# Substitutions in an antibody Fv against a Paenibacillus carrier domain-containing protein

Target, a carrier domain-containing protein from Paenibacillus: MTNTSIDSIYNQVVHVIGKIVKKSPENIVDDHQLIEDLGLDSLLFLDLLAELEAKFGFELSIDDFDPEYFHSVHSTVAFVKDRVQA

Starting Fv: VH: EVQLVESGGGLVQPGGSLRLSCAASGFTFILHEIHWVRQAPGKGLEWVASIFAVLGATSYADSVKGRFTISADTSKNTAYLQMNSLRAEDTAVYYCARLEHDRKSGGGYLDYWGQGTLVTVSS VL: DIQMTQSPSSLSASVGDRVTITCRASQSISGRVAWYQQKPGKAPKLLIYSDSILQSGVPSRFSGSRSGTDFTLTISSLQPEDFATYYCQQKNRFTLTFGQGTKVEIK

A model of the two together, with the target as the first chain:
């Protein structure tokens, strides 16, 4: 998707998450928890961050992290929207 | 310089509690797993618990599940090990260590260690 | 649970000897093994990670290899400072497992 709509960002984040955890995007829902529902671990999380930075063209610093940003699909999408809109 | 400094060890009676601290510096704390590894006198290394603070992810050895809780204060770059219902077999030097990820395989290894803090559980 | 069994539990060797320590996983593992050196009264020190890659500052006389579920640490020419206990370690998902240790004594 070339537009920057919220649906476009959501779909792009879900595809990245699906690539990282090896699940089809249609099997990933907004309320899924990254660890408990999708099986994310520390290495997959670092891969997720790298893919998100590459996909959306932002660069993370230590001040950008809040432990709650990456709890769920929902919070991850919110994080990306915040970084893209900056 | 990466540094890890344990504190909080001491003498405690069976059934008692103790909280260990692991103060970290020189790296991005929330992006590394922090591990507790213990060594009973004259014995080998035993993994105890880990935390990955950015996700709030924790893991425990079966021998300590339900008795020990690992946590972190990211504003202080410090991990904690709350030890409850202590037993004589918990007597050990407790090390904290940083895990670096093995990007070739998805595993990991402990590249920096603290100097340890002694916990003695004795009547 | 994956168990890591080291052999031998101890050995005595002379300066210049080739020393081999084996660590066996109880089942096939996808992860790679690390090796640690620990001297009396000190914290462990990482020697080798990812089966065979030397940590910075580790002498080239140390090497590691893998064959199936067998992982090997080799010291090609034992030096007096190599008196220590050696541990293997694997990580699978969220947990770490250490071998029991191998004590190397210098004659």
């Amino acid at each position: 998707m070339t537009n920057t709509s919220i649906d476009s960002i959501y779909n792009q984040v879900v595809h990245v998450i699906g690539k990282i955890v090896k699940k089809s995007p249609e099997n990933i829902v907004d309320d899924h928890q990254l660890i408990e529902d999708l099986g994310l671990d520390s290495l997959l999380f670092l891969d997720l961050l790298a893919e998100l930075e590459a996909k959306f063209g932002f660069e993370l610093s230590i001040d950008d992290f809040d432990p709650e940003y990456f709890h769920s699909v929902h919070s991850t999408v919110a994080f990306v929207k915040d970084r893209v809109q900056a | 310089e990466v540094q890890l400094v344990e504190s909080g060890g001491g003498l405690v009676q069976p059934g008692g509690s103790l909280r260990l601290s692991c103060a970290a510096s020189g790296f991005t704390f929330i992006l590394h797993e922090i591990h507790w590894v213990r060594q009973a006198p004259g014995k080998g290394l035993e993994w105890v618990a880990s935390i990955f603070a950015v996700l709030g992810a924790t893991s425990y050895a079966d021998s300590v599940k339900g008795r020990f809780t690992i946590s972190a204060d990211t504003s202080k770059n410090t991990a904690y090990l709350q030890m409850n219902s202590l037993r004589a077999e918990d007597t050990a030097v407790y090390y904290c260590a940083r895990l670096e990820h093995d990007r070739k395989s998805g595993g990991g290894y402990l590249d920096y260690w603290g100097q340890g803090t002694l916990v003695t559980v004795s009547s | 649970d994956i168990q890591m069994t080291q052999s031998p539990s101890s050995l005595s060797a002379s300066v210049g000897d080739r020393v081999t320590i084996t660590c066996r996983a109880s089942q096939s593992i996808s992860g790679r093994v690390a090796w640690y050196q620990q001297k009396p009264g000190k914290a462990p020190k990482l020697l080798i990670y990812s089966d065979s890659i030397l940590q910075s500052g580790v002498p080239s006389r140390f090497s590691g290899s893998r064959s199936g579920t067998d992982f090997t640490l080799t010291i090609s020419s034992l030096q007096p400072e190599d008196f220590a206990t050696y541990y293997c370690q694997q990580k699978n998902r969220f947990t770490l497992t250490f071998g029991q240790g191998t004590k190397v004594e210098i004659k």

The site centred on a helical stretch of the target bearing Ser42, Leu43, Phe45 and Leu46. In the starting design, heavy Glu33 and heavy His101 hydrogen-bonded to target Ser42, and the histidine also lay against target Leu43 and Leu46. Heavy Phe52, Val54 and Leu55 gathered around target Phe45. Along a target loop, heavy Thr28 met target Ile62, while heavy Ile30 and Leu31 met target Phe65. Light Phe94 rested against target Asp41.

All structures and outcomes here were computed, not measured. Numbering is sequential along each chain, and "the parent" means the best design so far.

## Step 1: heavy S105T

The heavy S105T variant was predicted to bind about as well as the parent, which was retained. Neither serine nor threonine at this CDR-H3 position held a steady contact with the target, so the added methyl group probably had little to act on. Elsewhere, light Arg93 came against target Asp41.

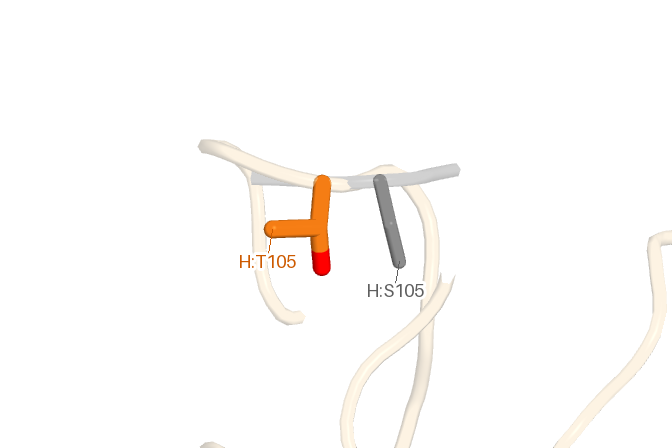
Heavy S105T, with the old side chain gray and the new one orange; target residues, blue in close-ups, are too distant to appear. Dashes in these pictures mark polar contacts in a single prediction; only those that persist from model to model count as bonds in the text.

## Step 2: heavy I30R + V54L + L55I + R103G

Heavy I30R + V54L + L55I + R103G made what was predicted to be a poorer binder than the parent. The variant could not be placed reliably on the target. Previously, heavy Ile30 had met target Phe65, heavy Val54 and Leu55 had shared target Phe45, and heavy Arg103 had only grazed the helix. Adding charge beside an aromatic ring or reshaping the aliphatic pair may have hurt, but no substitution was isolated.

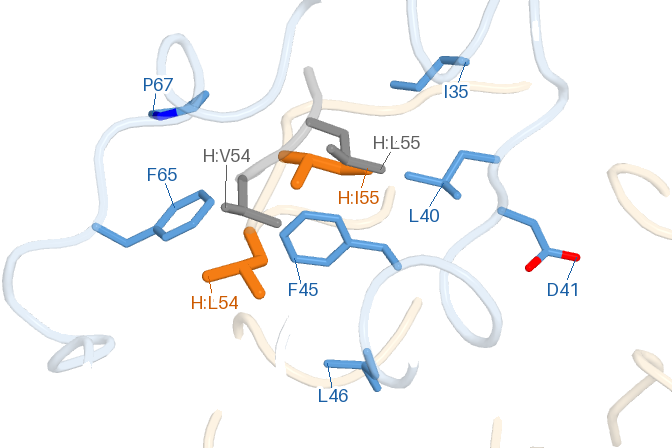
Heavy L55I and V54L with target Ile35, Leu40, Phe45 and Phe65.

## Step 3: heavy Y109F

Taken on its own, heavy Y109F appeared neutral for predicted binding, and the parent stayed. This CDR-H3 ring had no lasting target contact with or without its hydroxyl. Heavy Ile30 picked up target Ile62, while heavy Leu55 lost target Leu40 and Phe70, with no evident net effect.

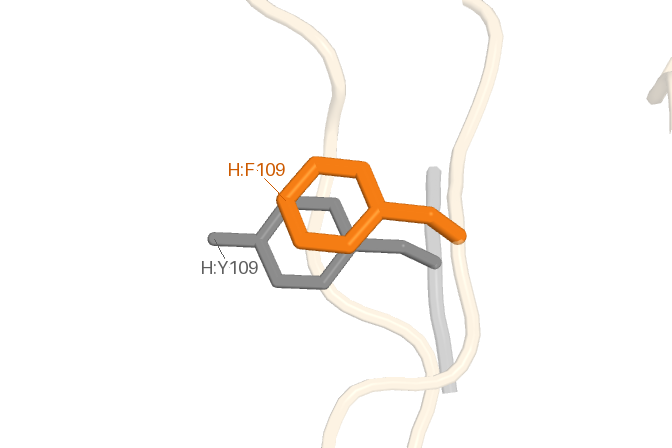
Heavy Y109F, with no target residue near enough to draw.

## Step 4: light R32Y

Against the parent, the light R32Y variant won on predicted affinity and became the new parent. Neither arginine nor tyrosine at this CDR-L1 position engaged the target steadily. Elsewhere, heavy Ile30 gained target Ile62 and heavy Leu31 gained target Leu46, while heavy Thr28 lost target Ile62 and heavy Leu55 lost target Phe70. The effect may have been indirect, and the contacts did not clearly explain it.

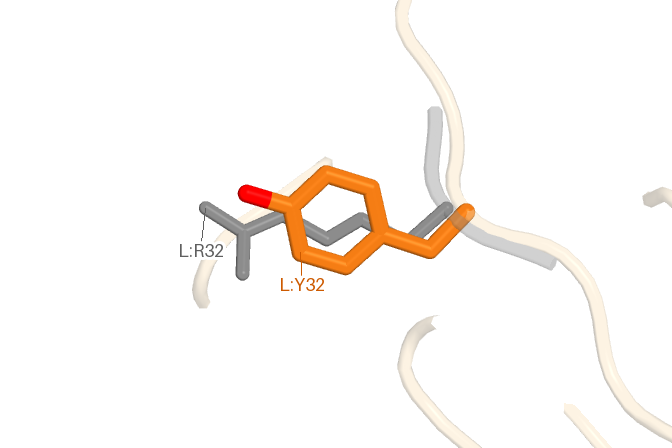
Light R32Y, with no target residue within drawing range.

## Step 5: heavy I30V

Heavy I30V was modeled next, and it appeared to impair binding. The CDR-H1 isoleucine had spanned target Ile62 and Phe65, whereas valine, one carbon smaller, kept only the phenylalanine. Heavy Leu31 also reached target Phe65, but apparently did not make up for the lost hydrophobic contact.

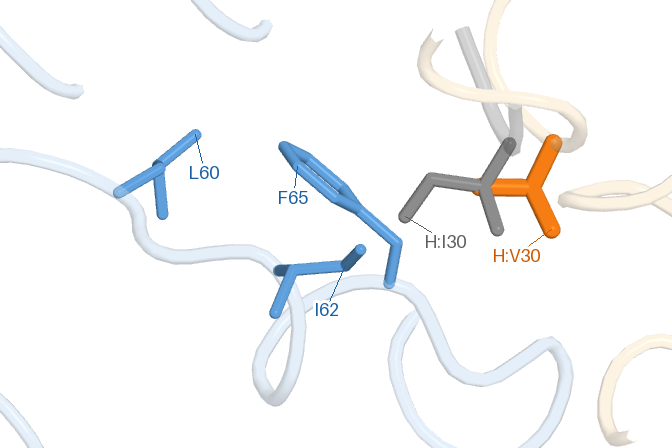
Heavy I30V with target Leu60, Ile62 and Phe65.

## Step 6: heavy T28I + A53G + V54I + L55H

The heavy T28I + A53G + V54I + L55H variant showed far poorer predicted binding than the parent. Heavy position 28 still only brushed target Ile62, and heavy Gly53 lacked the alanine's faint contacts. Heavy Ile54 kept target Phe45 and Phe65 but lost Phe70. Heavy His55 kept target Ile35 and Phe45, trading Leu40 for a hydrogen bond to the Phe70 backbone. A polar ring may have suited this greasy patch badly, although the blame could not be apportioned.

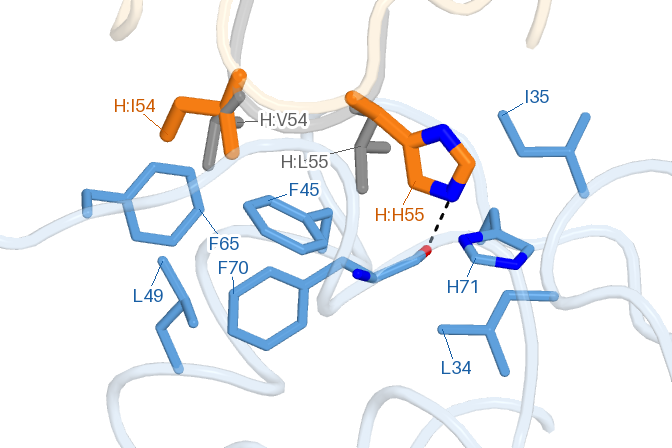
Heavy L55H and V54I with target Ile35, Phe45, Phe65 and Phe70.

## Step 7: heavy I30L

The heavy I30L variant was computed to bind more weakly than the parent. Leucine held target Ile62 but released Phe65, the reverse of valine, and heavy Leu31 again moved onto target Phe65. Since leucine and isoleucine are isomers, spanning both loop residues seemed to depend on branching as well as size.

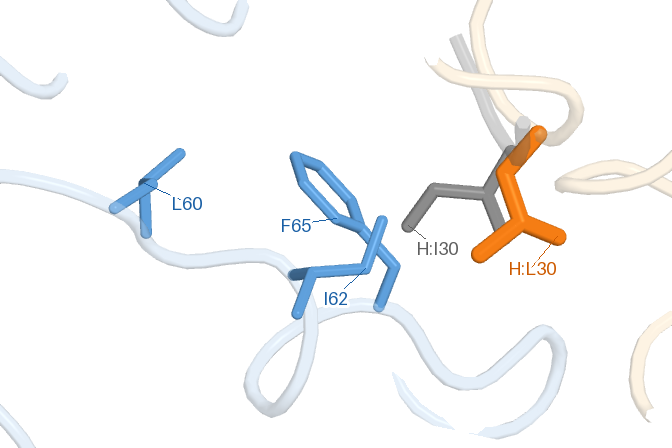
Heavy I30L with target Leu60, Ile62 and Phe65.

## Step 8: heavy F52T

With heavy F52T, the Fv was expected to be a much poorer binder than the parent. The CDR-H2 phenylalanine had covered target Ser42, Phe45 and Leu46, and no dependable binding arrangement emerged without it. Threonine was probably too small and polar to cover that face of the helix.

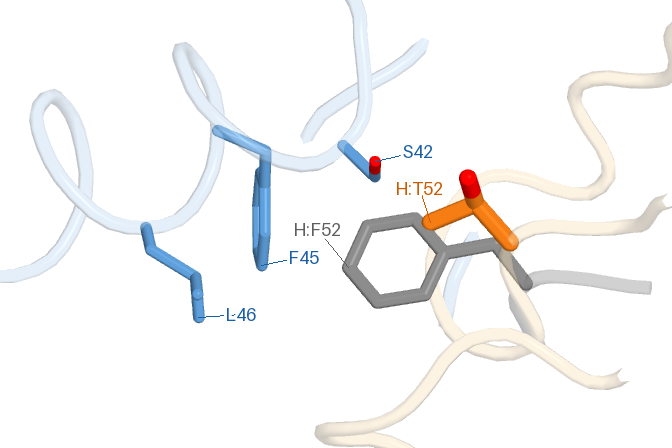
Heavy F52T with target Ser42, Phe45 and Leu46.

## Step 9: heavy F52N

By itself, heavy F52N appeared to strongly disfavor binding in the model. The Fv's placement was again uncertain, so no new contacts could be read. Like threonine, asparagine offers no broad nonpolar face, which supported the inference that the ring's fit against target Phe45 and Leu46 mattered.

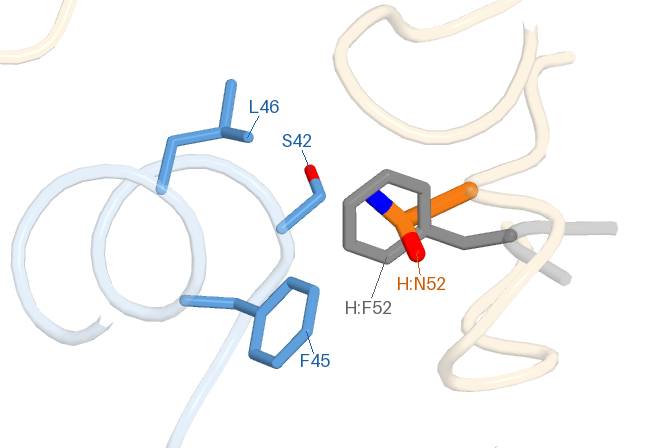
Heavy F52N with target Ser42, Phe45 and Leu46.

## Step 10: heavy E33I

Against the parent, the heavy E33I variant lost heavily on predicted affinity. Isoleucine still touched target Ser42 but could not accept the hydrogen bond that the CDR-H1 glutamate had formed. Heavy Ile30 also lost target Ile62, and heavy Leu31 and His101 lost target Leu46. The polar link may therefore have helped to position the neighbouring hydrophobic contacts.

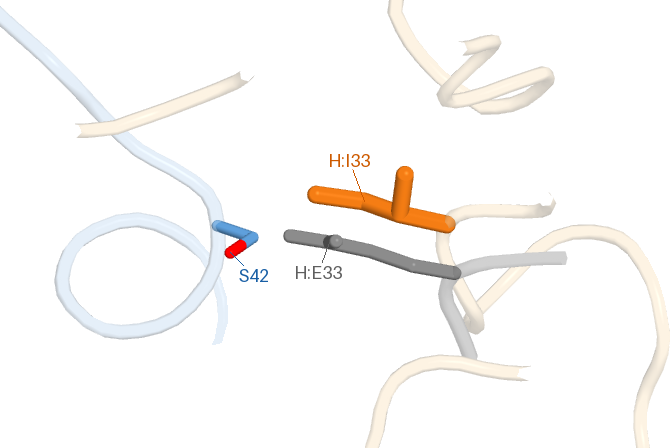
Heavy E33I with target Ser42.

## Step 11: heavy L31P + F52L + V54I + light F94L

When heavy L31P + F52L + V54I + light F94L was modeled, it appeared to impair binding severely. No trustworthy complex resulted. The set removed two aromatic rings, heavy Phe52 from the target helix and light Phe94 from target Asp41 and Ser42. It also enlarged heavy Val54 and put proline where heavy Leu31 had met target Leu46. Earlier steps made the loss of heavy Phe52 a plausible, though unproven, contributor.

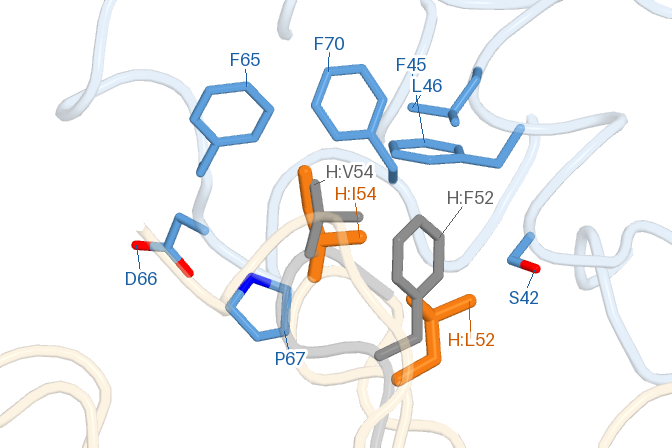
Heavy V54I and F52L with target Ser42, Phe45, Leu46, Phe65 and Phe70.

## Step 12: heavy I30Y + L31F + L55G + R103F

The heavy I30Y + L31F + L55G + R103F variant showed much weaker computed binding than the parent. Its position on the target was unresolved. Glycine removed the heavy Leu55 side chain that had met target Ile35, Leu40 and Phe45, and phenylalanine could not reproduce the salt bridge from heavy Arg103 to target Asp47. The two new CDR-H1 rings may also have crowded the interface.

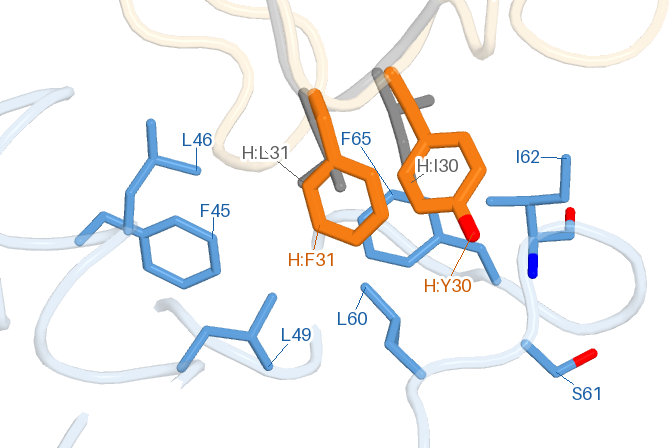
Heavy L31F and I30Y, laid onto the parent's pose, with target Leu46, Ile62 and Phe65.

## Step 13: heavy K104R + G108A + light G31S + R93G

The heavy K104R + G108A + light G31S + R93G variant was predicted to bind more tightly than the parent, and all four substitutions were carried forward. Of the old residues, only light Arg93 had held the target steadily, through a hydrogen bond to the backbone of target Leu40. None of the new ones did.

Elsewhere, heavy Leu55 gained target Phe70, heavy framework Thr74 gained target Phe65, and light Phe94 gained target Ile35. Heavy Val54 lost target Phe65, and heavy His101 lost its packing against target Ser42 and Leu46. The Fv may have settled differently, but the contacts pointed to no single cause.

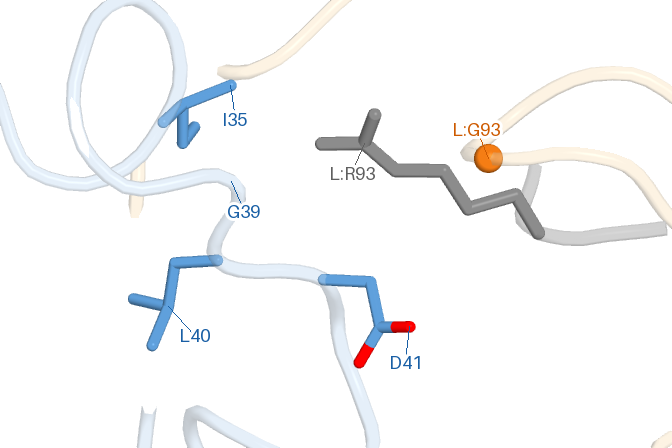
Light R93G with target Ile35, Gly39, Leu40 and Asp41.

## Step 14: heavy I30V + F52I + G56L + G106D

Heavy I30V + F52I + G56L + G106D gave what was predicted to be a far poorer binder than the new parent. It could not be positioned with confidence. The set repeated an unfavorable shortening of heavy Ile30 and again removed the heavy Phe52 ring. It also added side chains where heavy Gly56 and Gly106 had skimmed target Pro67 and Leu43, respectively. Any of these could have contributed.

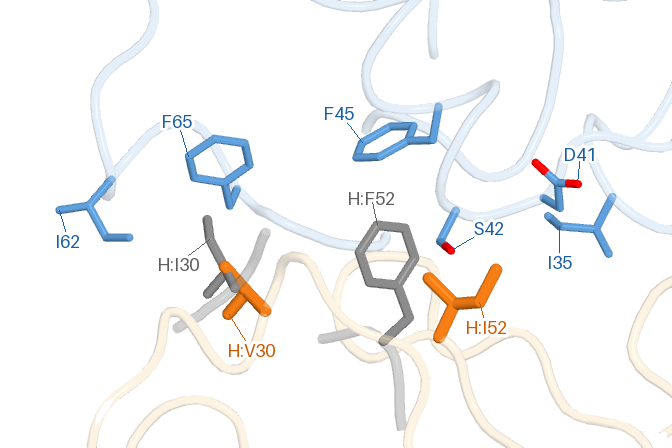
Heavy F52I and I30V with target Ser42, Phe45, Ile62 and Phe65.

## Step 15: heavy L31Y + V54F + G56E + G106W

Taken together, heavy L31Y + V54F + G56E + G106W appeared to disfavor predicted binding. Heavy Phe54 extended beyond target Phe45 to Leu46, Ile62 and Phe65, heavy Glu56 met target Pro67, and heavy Trp106 lay across target Lys22, Leu43 and Leu44. However, heavy Tyr31 kept only a glancing contact with target Leu46, heavy Ile30 lost target Phe65, and heavy Leu55 lost target Ile35 and Phe70.

Target Asp41 gained a salt bridge with light Lys91 but also came near the like charge of heavy Glu33. The added bulk may have displaced contacts worth more than those it created.

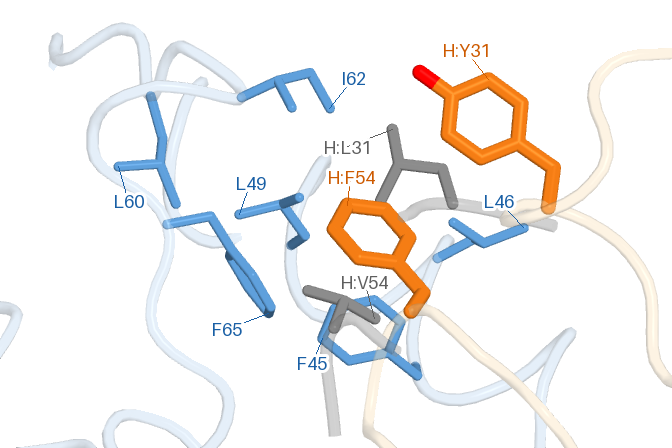
Heavy V54F and L31Y with target Phe45, Leu46, Ile62 and Phe65.

## Step 16: heavy L55F + A57D + R103Q + light F94H

Against the parent, the heavy L55F + A57D + R103Q + light F94H variant lost by a wide margin on predicted affinity. Its binding geometry was too uncertain to interpret. Heavy Leu55, light Phe94 and, faintly, heavy Ala57 had all touched target Ile35, so added bulk, polarity and charge may have disturbed that nonpolar corner. Glutamine at heavy position 103 also lacked the charge for a salt bridge to target Asp47.

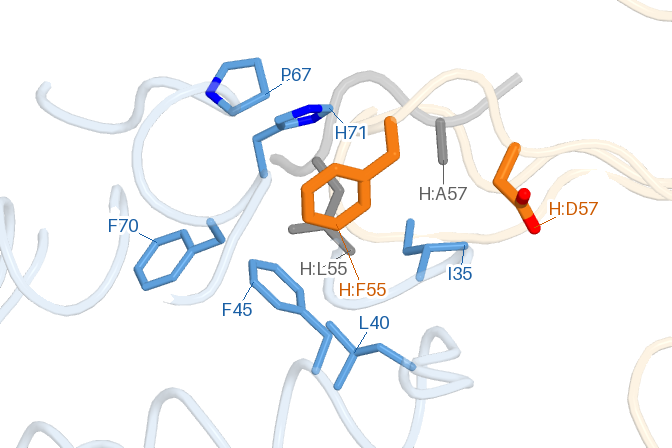
Heavy L55F and A57D with target Ile35, Phe45 and Phe70.

## The final design

The best design was the step 13 variant: VH: EVQLVESGGGLVQPGGSLRLSCAASGFTFILHEIHWVRQAPGKGLEWVASIFAVLGATSYADSVKGRFTISADTSKNTAYLQMNSLRAEDTAVYYCARLEHDRRSGGAYLDYWGQGTLVTVSS VL: DIQMTQSPSSLSASVGDRVTITCRASQSISSYVAWYQQKPGKAPKLLIYSDSILQSGVPSRFSGSRSGTDFTLTISSLQPEDFATYYCQQKNGFTLTFGQGTKVEIK

It carried heavy K104R + G108A and light G31S + R32Y + R93G. Its predicted binding was far better than that of the starting Fv, with moderate confidence in the modeled interface.

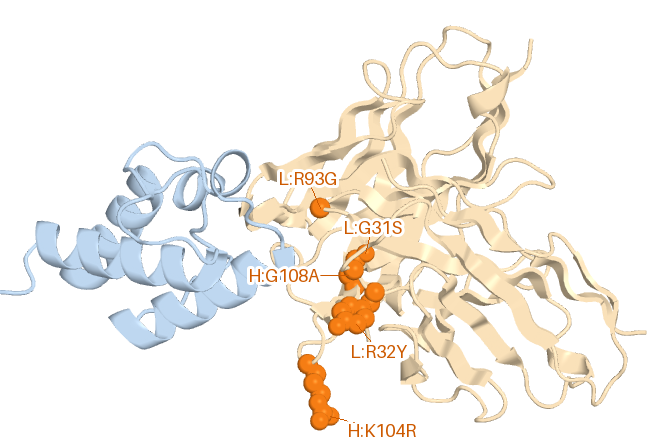
The whole final complex, with the target pale blue, the binder pale orange and side chains that differ from the start as orange spheres.

## What this target wants from a binder

The predictions favored a closely fitted hydrophobic surface around a polar anchor. Single substitutions gave the clearest evidence: an aromatic ring at heavy Phe52 against target Ser42 and Phe45, a hydrogen-bond acceptor at heavy Glu33 for target Ser42, and the shape of heavy Ile30 across target Ile62 and Phe65.

Less direct evidence favored aliphatic side chains at heavy Leu31, Val54 and Leu55, a hydrogen bond from heavy His101 to target Ser42, a positive charge at heavy Arg103 opposite target Asp47, and a ring at light Phe94 beside target Ile35 and Asp41.

The predictions disfavored small polar residues at heavy position 52, a nonpolar one at heavy position 33, and the combinations that remodeled several contact residues at once. Both gains came from sets whose new residues made no steady target contact, so the favored course was to preserve the central side chains and vary the loop positions around them.